Designing a minibinder against arsenate reductase

The target, an arsenate reductase from unclassified Betaproteobacteria (possibly one domain of the protein): MNINLFGIKTCDKVRSATKWLIANKINYHFIDLKSRKLQDAEINIWLKKISWEKIINKNSSTWRALSDDDKLKIVDCKSAKNLIIKQPLVMKRPIIEFGQQLIVGFSEKNFEDTFR

The starting binder, 69 residues long: GLTPEQREERRRALQLIELERTDRLVNEMARAIGLSRGDPNFEEVIYRLLDEIMAEVAPEMAVVEAAMQ

Computed backbone of the complex, before any changes:
Amino acid sequence: MNINLFGIKTCDKVRSATKWLIANKINYHFIDLKSRKLQDAEINIWLKKISWEKIINKNSSTWRALSDDDKLKIVDCKSAKNLIIKQPLVMKRPIIEFGQQLIVGFSEKNFEDTFR
Amino acid sequence: GLTPEQREERRRALQLIELERTDRLVNEMARAIGLSRGDPNFEEVIYRLLDEIMAEVAPEMAVVEAAMQ
């Protein structure tokens, strides 16, 4: 079963998730959000599994750098998707694809419950 | 030649080495510029600095990676 981990190398949660996977001998493919453009189809699949409000990280510097007008435009899946494509670092990290599951962020408990 | 299991073990070891190196670089850069992990700009600032450093050392990293093959 393929595991795709989307993130950036300097994110503490990304590094913690990666360390956990390696320690548990679980293979994964790292996808660098700074270098790899997200596809519309990928994000559509993610938004079927989790609400856009839970994927957008309003604490990120990317979100905080948006103008008030631009923040007000983010009101649905379509507007959130358009933002994510343009500025993928607005998302919570990591985003992990594991079979039909989508995992957002890292906690040891959630990873233990998901990967065993 | 390596068995499939030995190849996977080597791949994981290389991943761990790279991860630990990145961890050290992030910590060293944060310390050098006085940036705390509580700073809301931490990830962006450190990532930008890491990009600059990785661009300068990319040939050296390729040599190390090849030697680990």
């Amino acid at each position: 079963m393929n595991i795709n981990l989307f993130g950036i190398k300097t994110c503490d949660k990304v590094r913690s998730a990666t360390k956990w996977l390696i320690a548990n001998k679980i293979n994964y493919h790292f996808i660098d959000l700074k270098s790899r453009k997200l596809q519309d189809a990928e994000i559509n699949i993610w938004l079927k599994k989790i609400s856009w409000e839970k994927i957008i990280n309003k604490n990120s510097s990317t979100w905080r750098a948006l103008s008030d007008d631009d923040k007000l435009k983010i009101v649905d899946c379509k507007s959130a998707k358009n933002l994510i494509i343009k500025q993928p670092l607005v998302m919570k990290r990591p985003i992990i694809e594991f079979g039909q599951q989508l995992i957002v962020g890292f906690s040891e408990k959630n990873f233990e419950d998901t990967f065993r | 030649g390596l068995t499939p299991e030995q190849r996977e073990e080597r791949r994981r070891a290389l991943q761990l080495i790279e991860l630990e190196r990145t961890d050290r670089l992030v910590n060293e850069m944060a310390r050098a510029i006085g940036l705390s992990r509580g700073d809301p700009n931490f990830e962006e600032v450190i990532y930008r600095l890491l990009d600059e450093i990785m661009a300068e050392v990319a040939p050296e990293m390729a040599v190390v990676e090849a030697a680990m093959q």

The site on the target includes a loop running from Ile8 to Cys11, a helix carrying Asp12, Arg15, Thr18, Lys19 and Ile22, and a loop from Lys25 to Tyr28. Lys34, Ser61, Thr62, Arg64, Leu89 and Arg93 complete it. All structures and outcomes here are computed, and none has experimental support.

Every substitution is in the binder, and each trial is made from and compared with the best design so far. At first that is the starting binder, which cannot be placed on the target with confidence.

Trial 1. Can the p.Glu18Ser variant, altered in the first helix, out-bind the starting design? Prediction: No, it falls short. A long acidic side chain becomes a small neutral one, and neither version has a reliable position on the target. Removing negative charge may be unhelpful near so many lysines and arginines, but there are no contacts to confirm this. Glu18 stays.

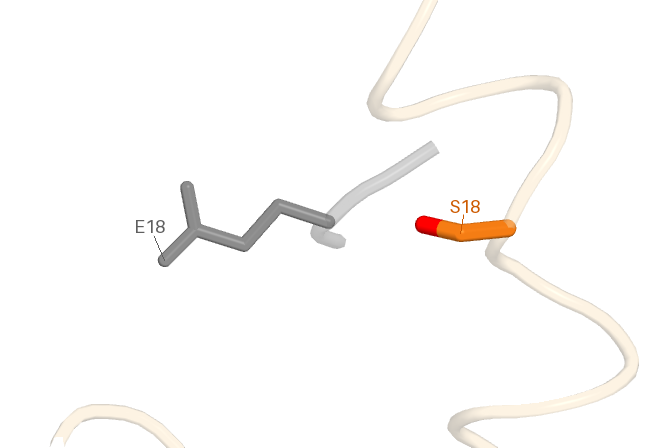
Close-up of p.Glu18Ser with the old binder laid onto the new pose, in the colours used for all close-ups: old side chain gray, new one orange and target residues blue, though none is near enough to draw here. Throughout, dashed lines are the polar contacts of just the one model drawn; the text follows the consensus of the predictions, so the two can differ.

Trial 2. Would you expect p.Val26Ile in the first helix, together with p.Tyr47Glu in the second, to help this binder engage the target? Prediction: Yes, they should help. A credible pose now appears. Ile26, one carbon larger than valine, rests against the target's Thr10 and Arg15. Glu47 lies against the target's Thr10 and Lys34, forming a hydrogen bond with the first and a salt bridge with the second, a charge pairing that tyrosine cannot offer. This trial cannot divide the credit, and both substitutions are carried forward.

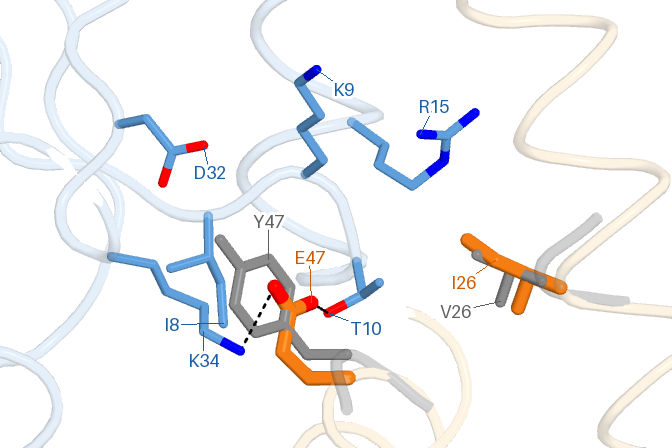
Close-up of p.Tyr47Glu and p.Val26Ile with target residues including Thr10, Arg15 and Lys34.

Trial 3. How does p.Leu50Ile, in the second helix, alter the interaction between binder and target? Prediction: It leaves the interaction essentially unaltered. Leucine only grazes the target's Thr10, and isoleucine does the same. Moving the branch point of a hydrocarbon side chain apparently matters little at so light a contact. Leu50 remains.

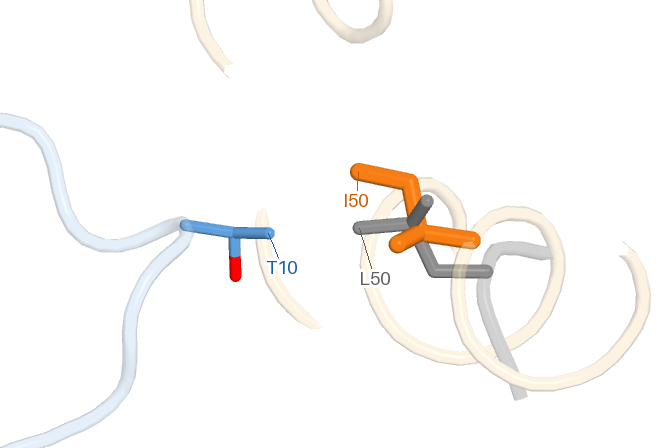
Close-up of p.Leu50Ile with target Thr10.

Trial 4. Which direction does binding move with p.Glu8His, p.Gln15Lys and p.Asp23Tyr, all in the first helix? Prediction: Sharply downward. Beforehand, the binder's Glu8 hydrogen-bonds to target Asn27, its Gln15 leans on target Tyr28, and its Asp23 forms salt bridges with target Arg15 and Lys19. The variant has no dependable pose. Removing two acids and adding a lysine plausibly suits this basic surface badly, although no single substitution can be blamed. None is kept.

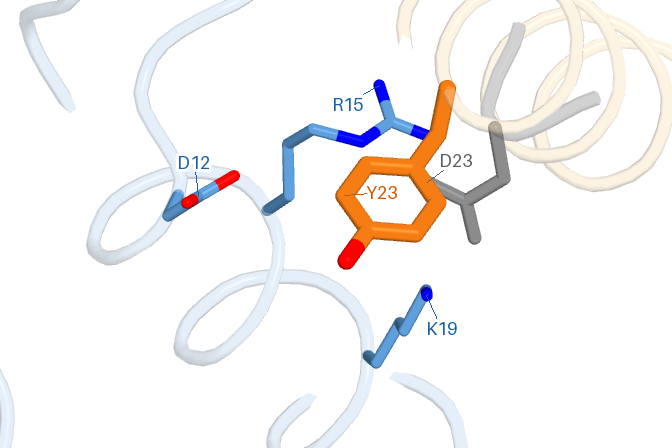
Close-up of p.Asp23Tyr, with the variant laid onto the earlier pose beside target Asp12, Arg15 and Lys19.

Trial 5. Might the p.Glu47Lys variant be expected to bind the target more poorly? Prediction: Yes, poorer binding is expected. Glu47, in the second helix, has a hydrogen bond to target Thr10 and a salt bridge to target Lys34. With lysine there, the binder can no longer be placed confidently. Reversing the charge probably turns attraction to Lys34 into repulsion. Glu47 stays.

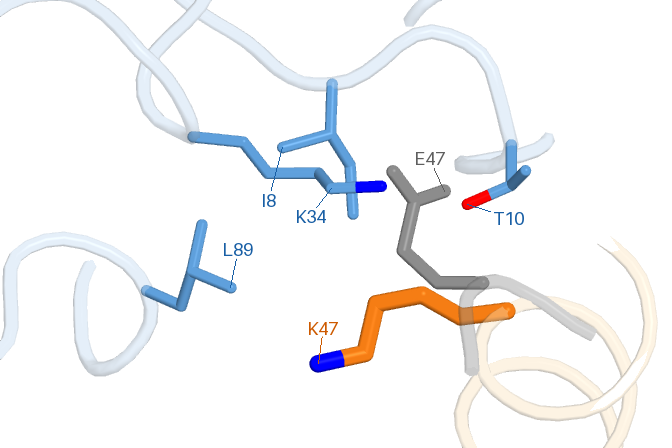
Close-up of p.Glu47Lys with target Ile8, Thr10, Lys34 and Leu89.

Trial 6. Can a variant with p.Pro40Gly and p.Asn41Asp in the connecting loop, plus p.Glu47Tyr, out-bind the best design so far? Prediction: No, it falls short. In the parent, Pro40 brushes the target's Arg64 and Asn41 hydrogen-bonds to it. The variant's placement is uncertain. Restoring tyrosine gives up the binder's charge pairing with target Lys34, and glycine may loosen the loop, but these effects cannot be separated. All three substitutions are dropped.

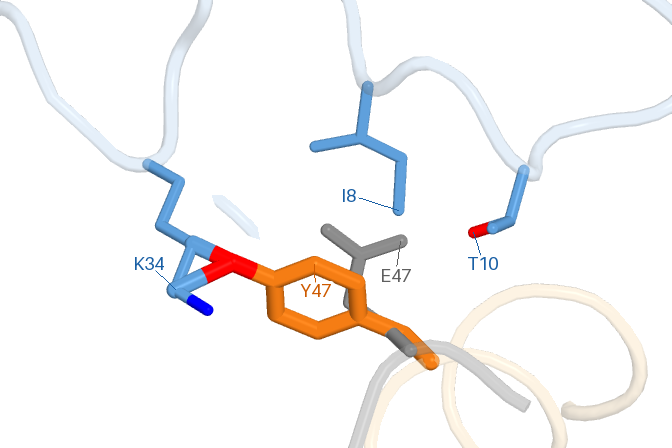
Close-up of p.Glu47Tyr with target Ile8, Thr10 and Lys34.

Trial 7. Would you expect p.Arg37Ser in the loop and p.Leu50Lys in the second helix to help the binder engage the target? Prediction: No, they should hinder engagement. The binder's Arg37 pairs with target Asp12, an acid in a largely basic site, while Leu50 just reaches target Thr10. After the change, no pose is trustworthy. Serine cannot make that salt bridge, and lysine brings positive charge toward the target's Lys34 region. Either could be responsible, and neither is kept.

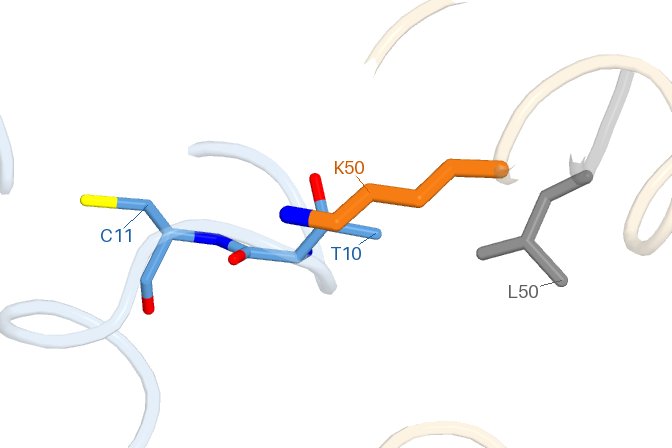
Close-up of p.Leu50Lys, with the variant laid onto the earlier pose beside target Thr10 and Cys11.

Trial 8. How does p.Asp51Tyr, in the second helix, alter the interaction? Prediction: It leaves the interaction about as strong. Asp51 has a salt bridge with target Lys34, whereas Tyr51 makes no lasting contact. Elsewhere, the binder's Glu20 pairs with target Lys19, and its Arg37 and Pro40 settle against target Asp12 and Arg64, respectively. Its Ile26 leaves target Thr10. These changes may cancel out, so the bridge from position 51 looks dispensable in this design. With nothing gained overall, Asp51 remains.

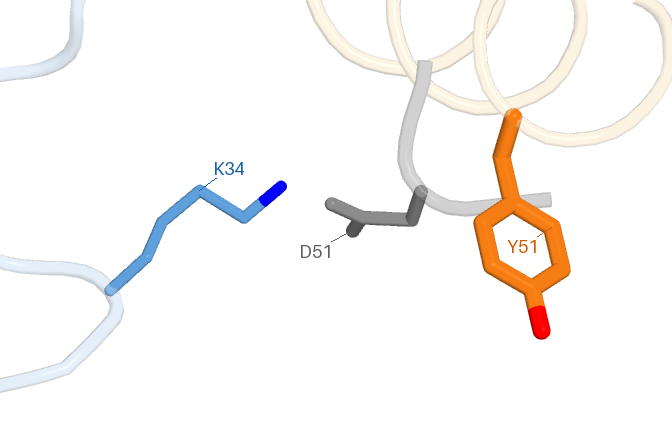
Close-up of p.Asp51Tyr with target Lys34.

Trial 9. Which direction does binding move with p.Glu47Leu? Prediction: Downward. Leucine offers hydrocarbon bulk, but it can neither hydrogen-bond to target Thr10 through its side chain nor pair with target Lys34, and the pose becomes unreliable. Since a neutral replacement loses as well as a positive one, repulsion is unlikely to be the whole story. The carboxylate itself seems valuable, and Glu47 is retained.

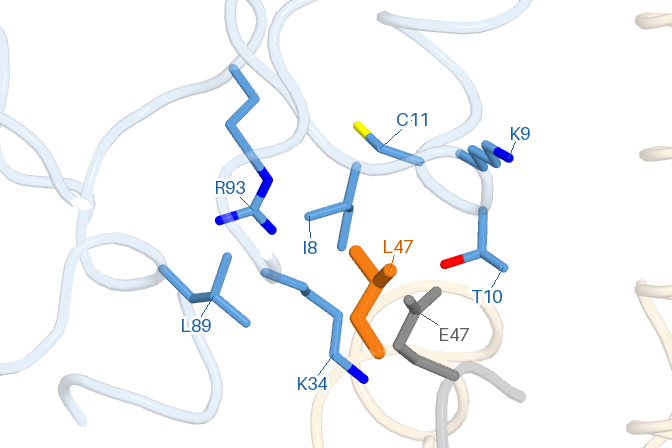
Close-up of p.Glu47Leu, with the variant laid onto the earlier pose beside target residues including Thr10, Lys34 and Arg93.

Trial 10. Might the p.Leu50His variant be expected to bind more poorly? Prediction: No; it should bind better. Where leucine only skims target Thr10, histidine sits firmly against it. A flat ring with polar nitrogens may suit threonine's mix of methyl and hydroxyl groups better than leucine or isoleucine does. The gain comes even though the binder's Ile26 loses touch with target Thr10 and Arg15, and its Glu43 with target Ile8. His50 is carried forward.

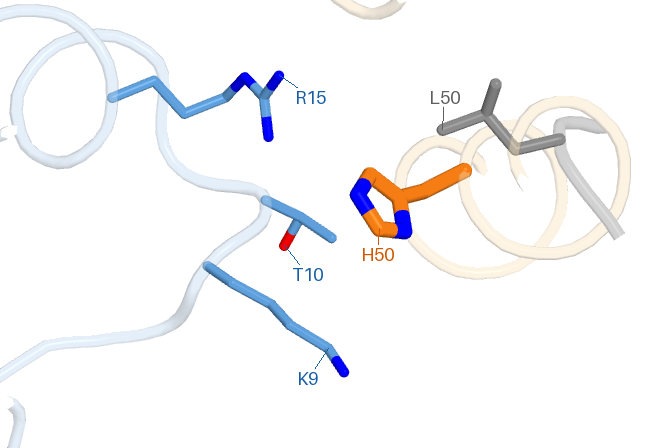
Close-up of p.Leu50His, with the old binder laid onto the new pose beside target Lys9, Thr10 and Arg15.

Trial 11. Can a variant with p.Arg12Phe and p.Gln15Met in the first helix, plus p.Glu65Ala in the second, out-bind the best design so far? Prediction: No, it falls short. Arg12 lies against target Ile22 and Lys25, and Phe12 extends that contact to Ile26 and Asn27. Met15 meets target Ile22 as glutamine does, and position 65 stays clear of the target in both forms. The binder also gains contacts from Glu9, Arg11 and Asp23, so the contacts do not explain the decline. The set is discarded.

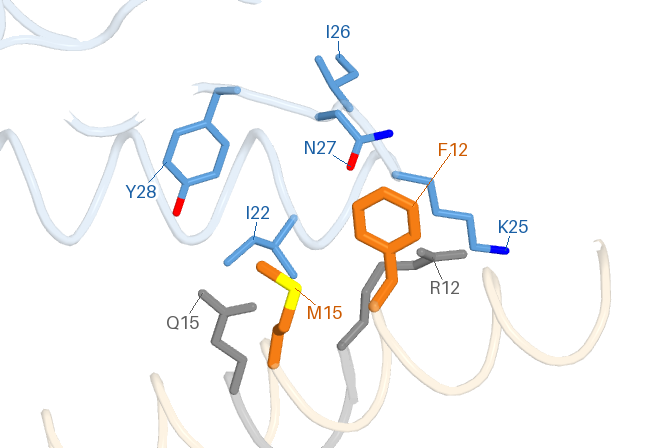
Close-up of p.Arg12Phe and p.Gln15Met with target Ile22, Lys25, Ile26, Asn27 and Tyr28.

Trial 12. Would you expect p.Arg12Phe, p.Asp23Glu and p.Glu28Arg, all in the first helix, to help the binder engage the target? Prediction: Yes, they should help. Phe12 again spreads across the target's Ile22, Lys25, Ile26 and Asn27. Glu23 keeps the salt bridge to target Arg15 but gives up the one to Lys19, and position 28 makes no persistent contact before or after. The binder's Leu19 meets target Arg15 and its Ile26 returns to target Thr10, while its Leu16 leaves target Ile22. An aromatic ring over a partly nonpolar patch is a plausible benefit, but the gain belongs to the group. All three are carried forward.

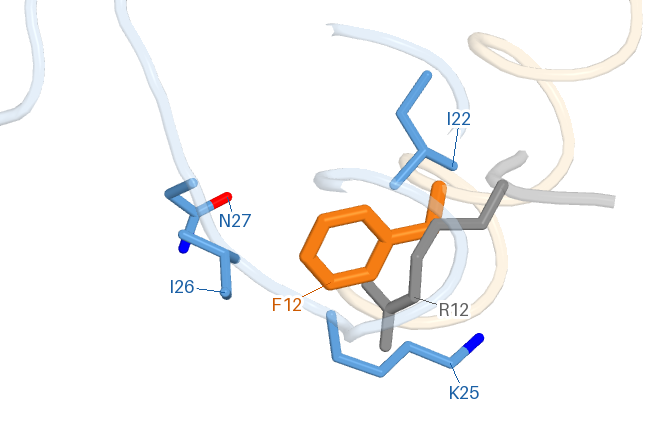
Close-up of p.Arg12Phe with target Ile22, Lys25, Ile26 and Asn27.

Trial 13. How does p.Gln15Met on its own alter the interaction? Prediction: The interaction is greatly diminished. The binder's Gln15 rests against target Ile22, and with methionine no convincing pose is found. Methionine is similar in length but lacks the amide, so that polar group may matter even beside a nonpolar neighbour. This also makes Met15 a suspect in trial 11, although it still reaches Ile22 there. Gln15 stays.

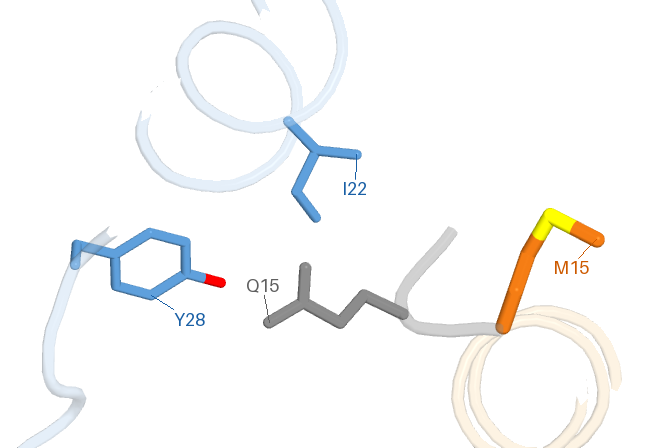
Close-up of p.Gln15Met, with the variant laid onto the earlier pose beside target Ile22 and Tyr28.

Trial 14. Which direction does binding move with p.Phe12Lys? Prediction: Downward. The ring's broad contact with the target shrinks to a glancing touch of lysine on Asn27. The binder's Glu9 loses its salt bridge to target Lys25, its Gln15 leaves target Ile22, and its Asn41 no longer hydrogen-bonds to target Arg64. New hydrogen bonds from binder Arg11 and Gln15 to the backbone of target Tyr28 evidently do not compensate. A flexible, positive side chain seems a poorer cover for this patch, so Phe12 is kept.

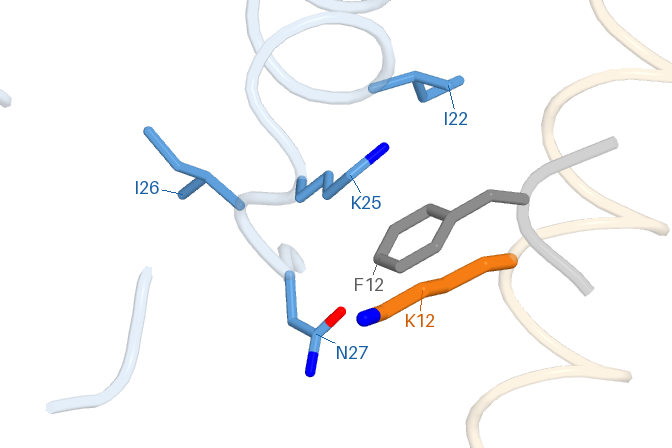
Close-up of p.Phe12Lys with target Ile22, Lys25, Ile26 and Asn27.

Trial 15. Might p.Leu19Val, in the first helix, be expected to weaken binding? Prediction: No; the variant should bind better. Leu19 touches target Arg15 and Lys19 and has a backbone hydrogen bond with Arg15. Val19 loses that bond but keeps both neighbours and adds target Thr18. Nearby, the binder's Gln15, Leu16 and Thr22 come against target Tyr28, Ile22 and Lys9, respectively. The shorter side chain may let the binder's helix sit more snugly on the target's. Val19 is carried forward.

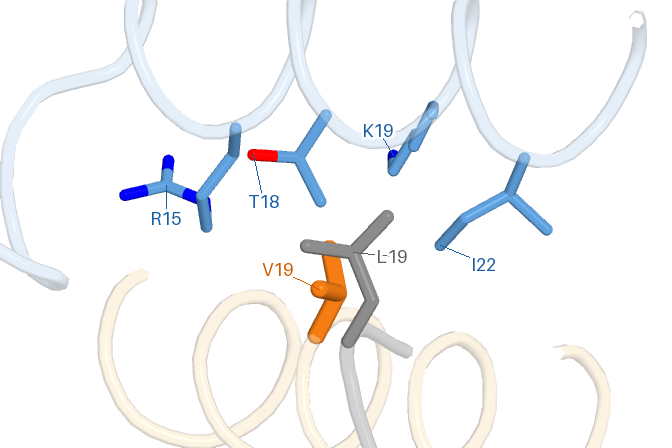
Close-up of p.Leu19Val with target Arg15, Thr18, Lys19 and Ile22.

Trial 16. Can a variant with p.Arg11Leu and p.Val19Tyr, both in the first helix, out-bind the best design so far? Prediction: No, it falls far short. Leu11 makes fuller contact with target Asn27 than arginine does, but Tyr19 abandons target Arg15 and Thr18 and lies against Lys19 and Ile22. The binder's Phe12 loses target Ile26 and Asn27, and its Glu9 loses the bridge to target Lys25, despite new contacts from Glu8, Gln15 and Glu43. Tyrosine may be too bulky where valine fits, though its effect is not isolated. Neither substitution is kept.

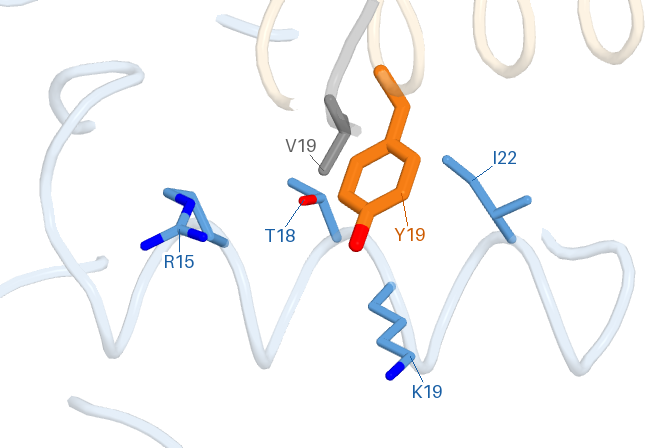
Close-up of p.Val19Tyr with target Arg15, Thr18, Lys19 and Ile22.

Trial 17. Would you expect p.Pro59Ala, in the second helix, to help the binder engage the target? Prediction: Yes, it should help. Neither residue holds a contact with the target, so the effect is presumably indirect. Proline interrupts a helix's backbone hydrogen bonding, and alanine may let this one settle differently. The binder's Glu44 gains a salt bridge to target Arg64, its Glu47 a hydrogen bond to target Ser61, and its Glu18 a contact with target Lys9. Meanwhile, binder Thr22, Arg37 and Ile46 ease away from target Lys9, Asp12 and Thr10, respectively. Ala59 is carried forward.

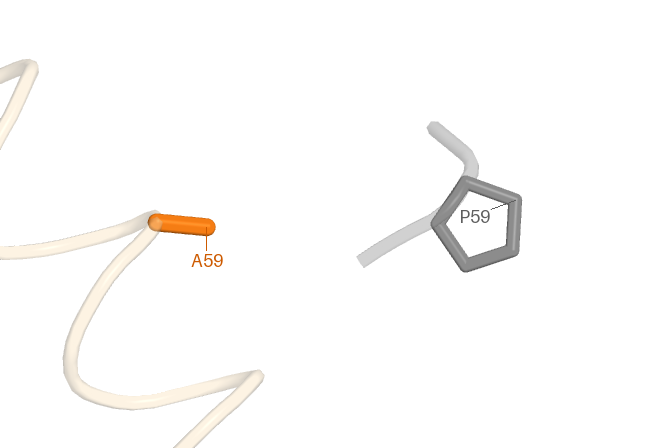
Close-up of p.Pro59Ala, with the old binder laid onto the new pose and no target residue near enough to draw.

Trial 18. How does p.Ile26Val, which restores the starting residue, alter the interaction? Prediction: The interaction is greatly diminished. Ile26 reaches target Thr10, whereas valine makes no stable contact and the binder shifts position. Its Glu18 loses the salt bridge to target Lys9, and its Gln15 parts from target Tyr28. New contacts from binder Leu16 to target Lys19, and from binder Glu47 to target Lys34, do not make up the difference. Isoleucine's extra carbon appears to help hold the pose in this design. Ile26 stays.

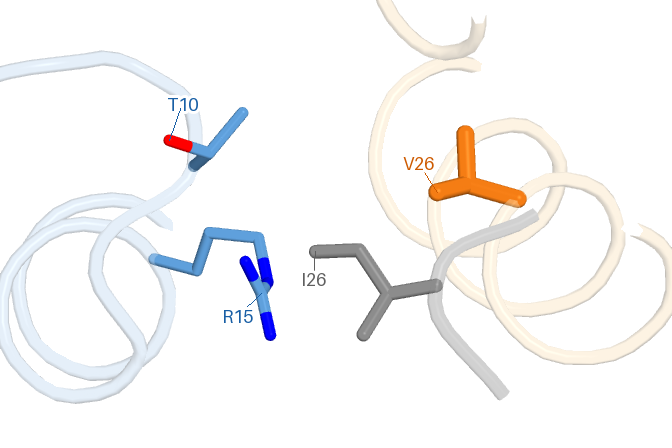
Close-up of p.Ile26Val with target Thr10 and Arg15.

The best design overall is the one from trial 17. It carries p.Arg12Phe, p.Leu19Val, p.Asp23Glu, p.Val26Ile, p.Glu28Arg, p.Tyr47Glu, p.Leu50His and p.Pro59Ala. Its interface is modelled with confidence, and it is predicted to bind far better than the starting design.

Its sequence: GLTPEQREERRFALQLIEVERTERLINRMARAIGLSRGDPNFEEVIERLHDEIMAEVAAEMAVVEAAMQ

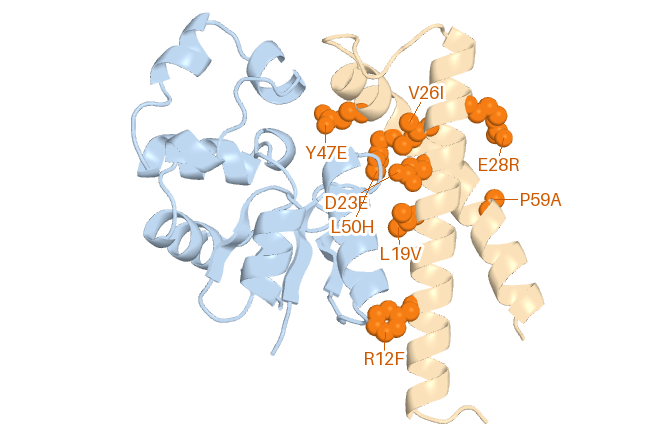
The whole final complex, with the target pale blue, the binder pale orange and side chains that differ from the start as orange spheres.

What does this target want from a binder? The predictions favor acidic side chains facing its many basic residues. In the final model, the binder's Glu9, Glu18 and Glu23 pair with target Lys25, Lys9 and Lys19, and its Glu44 and Asp51 with target Arg64 and Lys34. Binder Glu43 and Glu47 both pair with target Arg93. Glu47 has the firmest support among these acids, even though its partner changes along the way. The binder's Arg37 supplies the opposite charge for target Asp12.

Between the charges, the predictions favor a close fit. The binder does best with phenylalanine at 12 over the target's Ile22 to Asn27 patch, glutamine at 15 beside target Ile22 and Tyr28, and a compact valine at 19 against the target helix. Around target Thr10, they favor isoleucine at 26 and histidine at 50, which hydrogen-bonds to that threonine in the final model. Away from the interface, alanine is preferred to proline at 59.

The predictions argue against lysine at binder position 12, methionine at 15, serine at 18, valine at 26, and lysine or leucine at 47. Tyrosine at 19 or 23 and lysine at 15 or 50 also call for caution, though each is tested only alongside other substitutions.